The starting design was a 114-residue nanobody that lay across a largely helical surface of a putative mitogen-activated protein kinase kinase kinase 7-like protein from Sycon ciliatum.

Target sequence: MTRGVGTLRWKSPESVRGEHYNEKADIYSYGVVLWEIFTRQTPYGHLKRETDVEKAIENGHQLPIPPAMPYDYRHLVEACLRPKAANRPCFSDILHDLEVQQVNA

Starting nanobody: QVQLVESGGGLVQAGGSLRLSCAASGSLDGIILMGWYRQAPGKQRELVAAIVRNYPPAYADSVKGRFTLSRDNAKNTVYLQMNSLKPEDTAVYYCNVFAGSQYWGQGTQVTVSS

Backbone model:
């Protein structure tokens, strides 16, 4: 798996710090992709040096979420990007929420 | 245990077309995102196109109108139709899938010559 090829900007704080990580790190990466899809911007694009990006992630600097982001989408993005891995939803929670939204839509 | 098999890359002249495919196999629990990223040498990996469950496909501005993302749910396969290819589209293209975990393909080289 080529997980490390140019993926810094999508890494969870614990991954950047070199700590043990689990599927919650992948939840964080999912949140970054959702943010990217909505904003059409590069994560931390204003930071050109990788060391600045690493510091921002380690310090828990949140990706800016524009006010136009729909509530349910915003809630999902914010939940996935929580600094503590234990506070992020698991994939089964996300799948369940998506199934409920699809039924109600 | 999800395996991603990418295909369809290669060498093509500017203005040409390629169709990339990414077939997901193995223990597939609800897929919530399938898509493509690309990375040119010395550049950051960038999102090209993605289908998030319950949302229309999304595209990078640089590829809108030229690339089309589609999904065949019966085959758990996502396709990226790339038309009007330009030399700046030259990159390794990576399939990305979120389904119980995040999975990346090995990458497929697309080279667009002038």
């Amino acid at each position: 798996m080529t997980r490390g090829v140019g993926t810094l900007r999508w890494k969870s704080p614990e991954s950047v710090r070199g700590e043990h990580y689990n599927e919650k790190a992948d939840i964080y990466s999912y949140g970054v992709v959702l943010w990217e899809i909505f904003t059409r911007q590069t994560p931390y694009g204003h930071l050109k040096r990788e060391t600045d990006v690493e510091k921002a992630i380690e310090n828990g600097h949140q990706l800016p979420i524009p006010p136009a982001m729909p509530y349910d989408y915003r809630h999902l993005v914010e939940a996935c990007l929580r600094p503590k891995a234990a506070n992020r939803p698991c994939f089964s929670d996300i799948l369940h929420d998506l199934e409920v939204q699809q039924v109600n839509a | 245990q999800v395996q991603l098999v990418e295909s369809g890359g290669g060498l093509v002249q500017a203005g040409g077309s390629l169709r990339l495919s990414c077939a997901a196999s193995g223990s597939l629990d609800g897929i919530i995102l399938m898509g493509w990223y690309r990375q040119a040498p010395g550049k950051q990996r960038e999102l090209v196109a993605a289908i998030v469950r319950n949302y229309p496909p999304a595209y990078a501005d640089s590829v809108k109108g030229r690339f089309t993302l589609s999904r065949d749910n019966a085959k758990n396969t996502v396709y990226l139709q790339m038309n009007s290819l330009k030399p700046e589209d030259t990159a390794v293209y990576y399939c990305n899938v979120f389904a119980g975990s995040q999975y990346w393909g090995q990458g497929t080289q697309v080279t667009v010559s002038s």

All structures were predicted, and every effect was judged from a computed assessment of the interface rather than measured. Numbering is sequential along each chain, not by an antibody scheme.

The binder's I32 and L33 in CDR1 and F98 in CDR3 gathered around target Y30, covering a hydrophobic patch that included V33, F91 and L95. CDR2 reached target L34, I37 and the helix bearing L98 and E99. The framework also took part, with binder Y37 hydrogen-bonded to target E36 and binder D61 paired with target R40.

The first candidate carried N54W in CDR2. The asparagine had hydrogen-bonded to the backbone of target L98 and rested against target Q102. With N54W, the binder was predicted to bind much as before, and the starting design remained the template. Tryptophan lay against target L98, E99 and Q102, and binder Y55 gained a hydrogen bond to target Q101, perhaps offsetting the lost backbone bond.

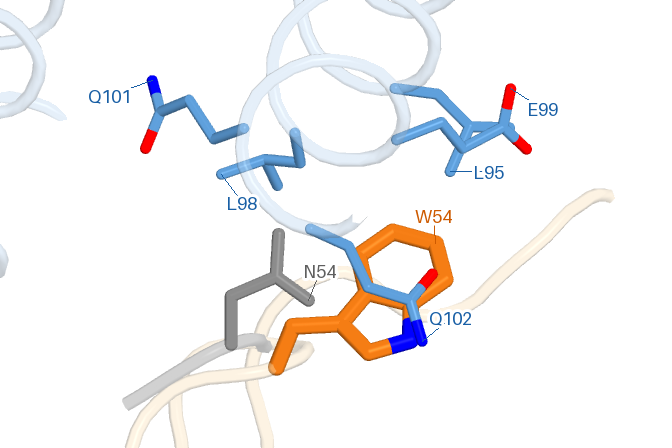
N54W near target L98, E99, Q101 and Q102, with the old side chain gray, the new one orange and target residues blue. Throughout, dashed lines are the polar contacts of just the one model drawn; only those that persist from model to model count as bonds in the text.

N96V altered a CDR3 residue that only grazed target V33. After this mutation, the modelled binder held on about as tightly as the template, which was retained. Valine made no steady target contact, and new hydrogen bonds from binder Q102 to target D26 and S29 brought no evident benefit.

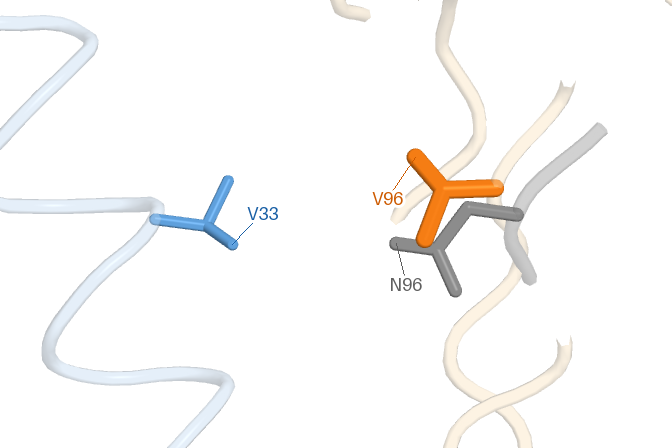
N96V shown with target V33.

A58S added a hydroxyl to a CDR2 alanine that sat against target I37. Predicted affinity rose, and this candidate became the template. Serine only brushed I37, so the contacts did not explain the gain.

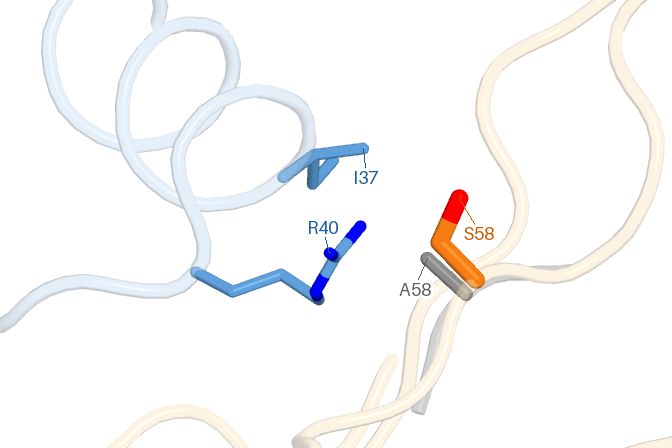
A58S shown with target I37 and R40.

F98M replaced the ring that touched target S29, Y30, V33 and F91. Built from the new template, this candidate was computed to be the weaker binder. Methionine kept only the Y30 contact, and binder Q102 lost its backbone hydrogen bond to target D26. A slender, flexible chain probably could not cover the surface that the flat ring had spanned.

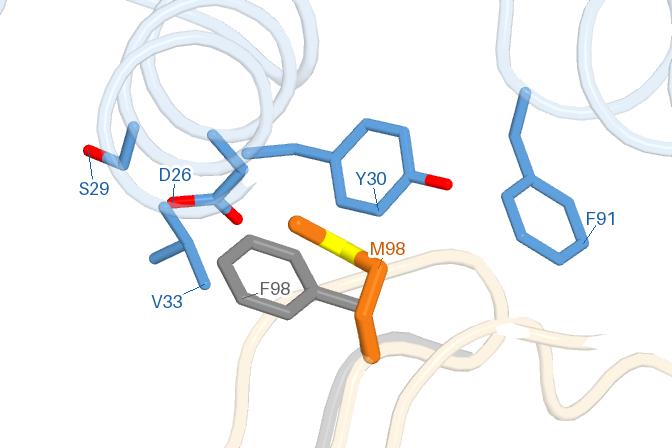
F98M shown with target S29, Y30, V33 and F91.

I32L moved the branch point of a side chain nestled among target Y30, F91, I94, L95 and L98. The prediction judged it beneficial, and it joined A58S in the template. Leucine touched the same residues except L98, while its backbone hydrogen-bonded to target Y30. Its shape may have let the loop settle more comfortably.

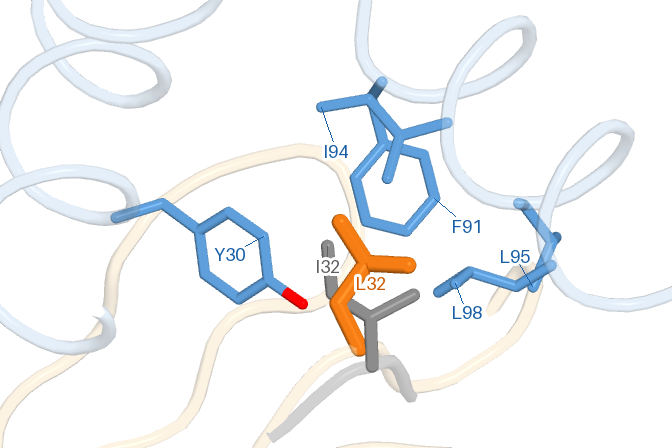
I32L shown with target Y30, F91, I94, L95 and L98.

S58K put a long, charged side chain where serine had skimmed target I37. With S58K, the binder was expected to bind just as avidly as before, so serine stayed. Lysine leaned on I37, but binder N54 lost its bond to target L98 and binder Y55 left target Y73, possibly cancelling any gain.

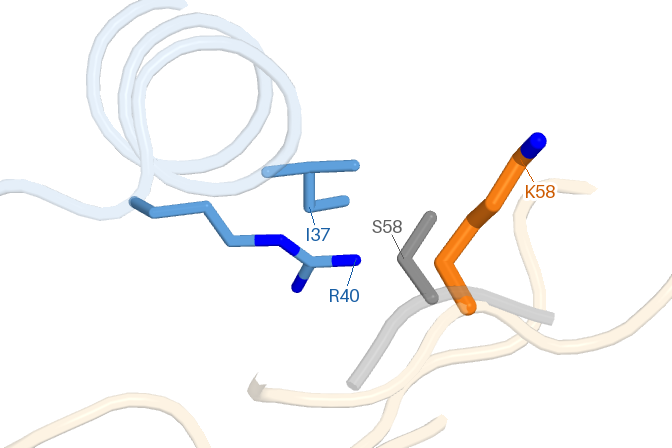
S58K shown with target I37 and R40.

F98L exchanged the ring, then resting on target S29, Y30 and V33, for a branched aliphatic group. After F98L, the binder was predicted to hold on far more loosely than the template. It could not be placed on the target with confidence, leaving no new contacts to interpret. Together with F98M, this suggested that hydrophobicity alone was not enough here.

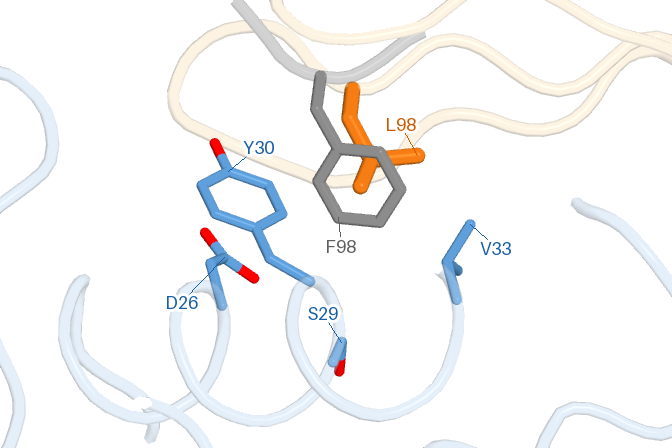
F98L shown with target D26, S29, Y30 and V33.

L32V shortened the residue that contacted target Y30, F91, I94 and L95. For this candidate, computed affinity fell relative to the template. Valine touched target L98 but gave up I94 and the backbone bond to Y30. Like isoleucine, it branches close to the backbone, a shape that may fit this patch less well.

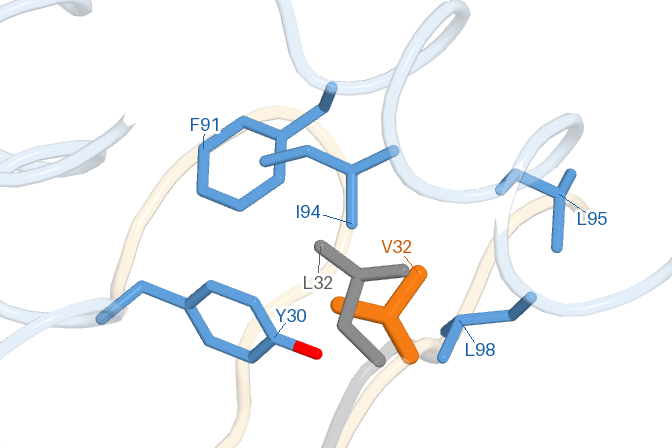
L32V shown with target Y30, F91, I94, L95 and L98.

L33F enlarged the neighbouring leucine, which lay on target Y30 and V33. The resulting candidate was by far the weaker binder in the prediction. Phenylalanine touched target V33 and I37 but not Y30, and hydrogen bonds from binder Y37 and Q44 to target W10 and R9, respectively, disappeared. The bulky ring may have shifted the nanobody enough to disturb its framework contacts.

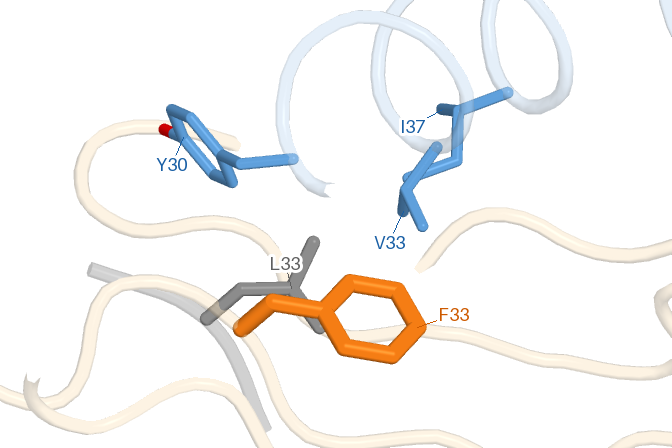
L33F shown with target Y30, V33 and I37.

S101L changed a CDR3 serine that scarcely reached target D26. The computed effect was inconsequential, and the mutation was not kept. Leucine met target E23, a charged residue that probably offered little reward for a hydrophobic partner.

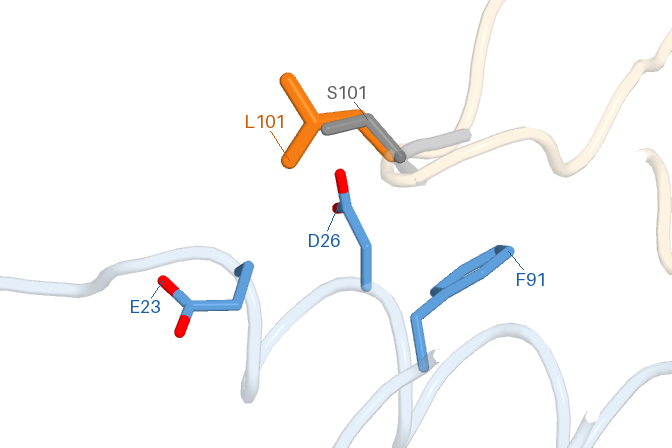
S101L shown with target E23, D26 and F91.

G30L added a side chain to a CDR1 glycine at the fringe of target F91 and L95. With G30L, the binder was expected to bind less avidly. Leucine settled against L95, but binder N54 lost its bond to target L98 and binder Y55 its contact with target Y73. Added bulk or reduced backbone freedom may have displaced CDR2.

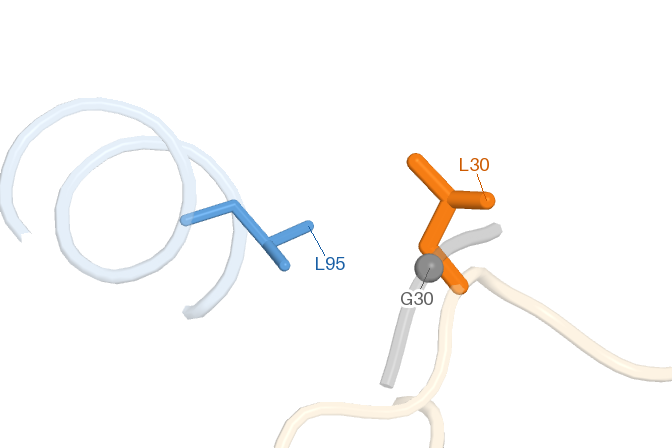
G30L shown with target L95.

Q102M replaced a CDR3 glutamine that touched target D26 and hydrogen-bonded to it through its own backbone. After Q102M, the modelled binder held on more tightly, and the mutation was carried into the template. Methionine kept both interactions and also reached target S29 and Y30. Binder F98 traded target S29 and V33 for D26 and I27, while binder Q44 lost its bond to target R9 and met target T42. The extra nonpolar packing near Y30 plausibly accounted for the gain.

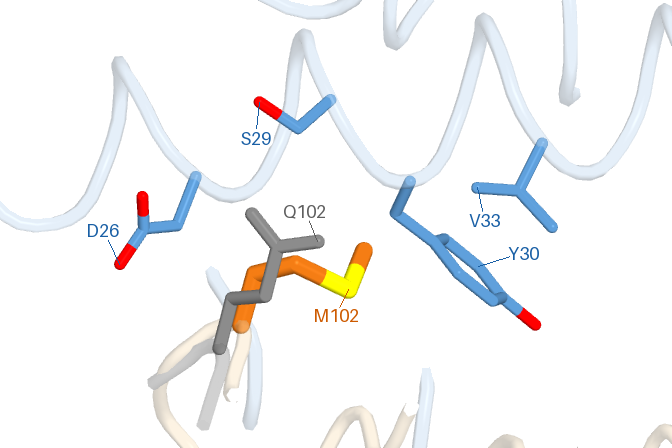
Q102M shown with target D26, S29, Y30 and V33.

N54I removed the amide that lay against target L98 and bonded to its backbone. Predicted affinity dropped below that of the template. Isoleucine touched target L98, Q101 and Q102 without that bond. Tryptophan had tolerated the same loss in an earlier template, perhaps because its broad ring and the accompanying bond from binder Y55 compensated.

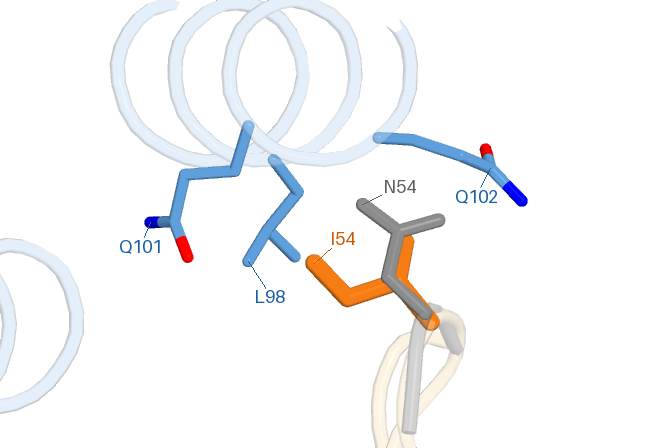
N54I shown with target L98, Q101 and Q102.

R53I replaced the CDR2 arginine that formed a salt bridge with target E99. This candidate was modelled as a weaker binder than its template. Isoleucine touched target L98 instead, and the framework lost contacts from Q44 to target T42 and from W104 to target T7 and W10. Loss of the charge pair was the likeliest cause.

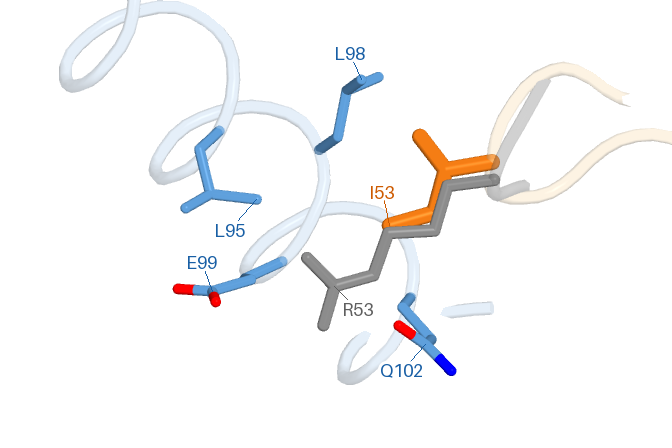
R53I shown with target L95, L98, E99 and Q102.

L32M put an unbranched chain where leucine met target Y30, F91, I94, L95 and L98. The prediction judged it detrimental. Methionine touched the same residues, so the contacts offered no explanation, although ordering a more flexible chain may have carried a cost.

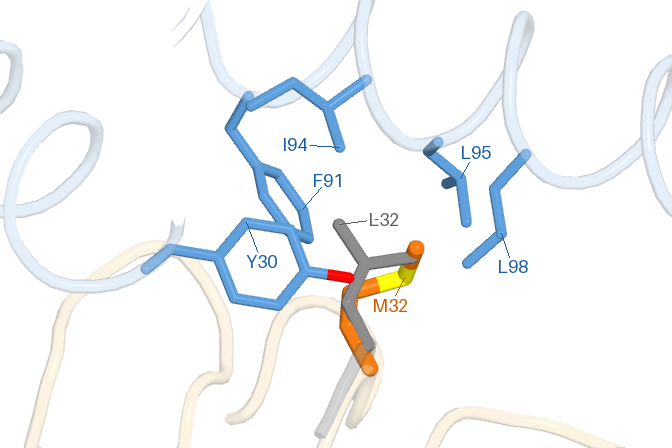
L32M shown with target Y30, F91, I94, L95 and L98.

L33G removed the side chain that covered target Y30 and V33. With L33G, the binder was predicted to bind far less avidly. Glycine made no lasting contact, and binder Q44 and W104 lost packing, although binder S58 gained a bond to the backbone of target I37. The mutation probably left a gap in the hydrophobic centre of the interface.

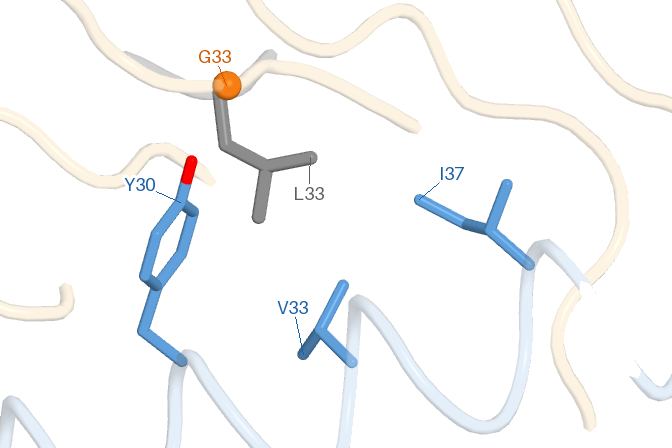
L33G shown with target Y30, V33 and I37.

L32F introduced a ring in place of the leucine seated among target Y30, F91, I94, L95 and L98. After L32F, the modelled binder held on far more loosely than the template. Phenylalanine kept those partners except Y30. Binder V52 left target L34 and binder F98 left target D26, while binder Y55 gained a bond to the backbone of target Q102. The ring was probably too large to fit without unsettling the other loops.

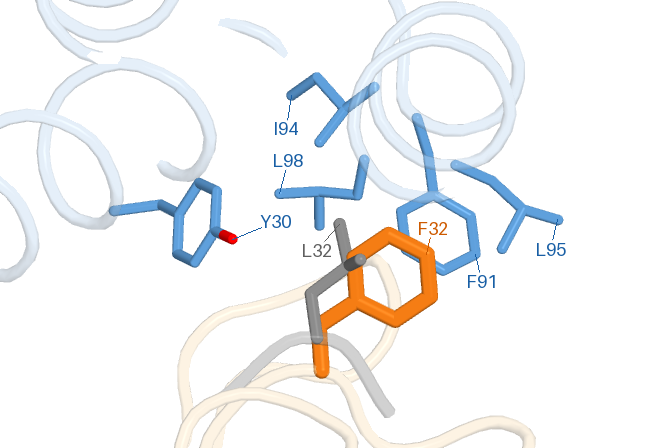
L32F shown with target Y30, F91, I94, L95 and L98.

The best design overall combined I32L, A58S and Q102M. It was predicted to bind far better than the starting nanobody, and its interface was modelled with confidence.

Final nanobody: QVQLVESGGGLVQAGGSLRLSCAASGSLDGILLMGWYRQAPGKQRELVAAIVRNYPPSYADSVKGRFTLSRDNAKNTVYLQMNSLKPEDTAVYYCNVFAGSMYWGQGTQVTVSS

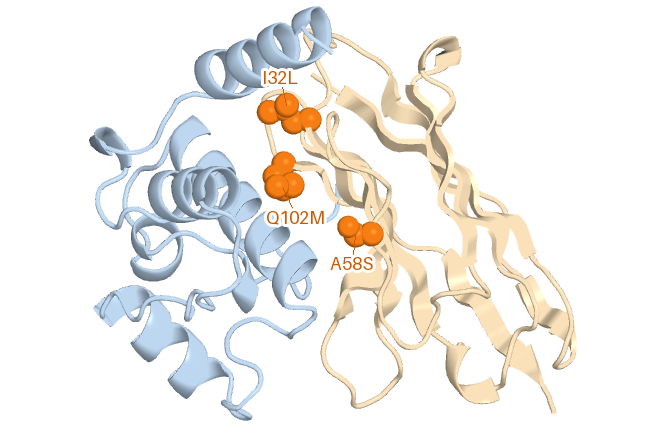
The final complex, with the target pale blue, the binder pale orange and the side chains that differ from the start as orange spheres.

The predictions favored a binder that covered the patch around target Y30 with closely fitted hydrophobic side chains. At binder position 32, leucine outperformed isoleucine, valine, methionine and especially phenylalanine. Position 33 also preferred leucine, with large penalties for both phenylalanine and glycine. Position 98 favored phenylalanine over either aliphatic replacement, and methionine at 102 extended the packing while preserving the backbone bond to target D26.

Around that centre, the predictions favored arginine at binder position 53, opposite target E99, and asparagine at 54, where tryptophan was tolerated but isoleucine was not. Serine or lysine served at 58, and position 30 did better as glycine than as leucine. The binder's framework contacts through Y37, R45, L47 and D61 remained in the final design but were never tested by mutation. The changes to avoid were those that crowded or hollowed out the central patch, or gave up a polar bond at its edge for modest hydrophobic contact.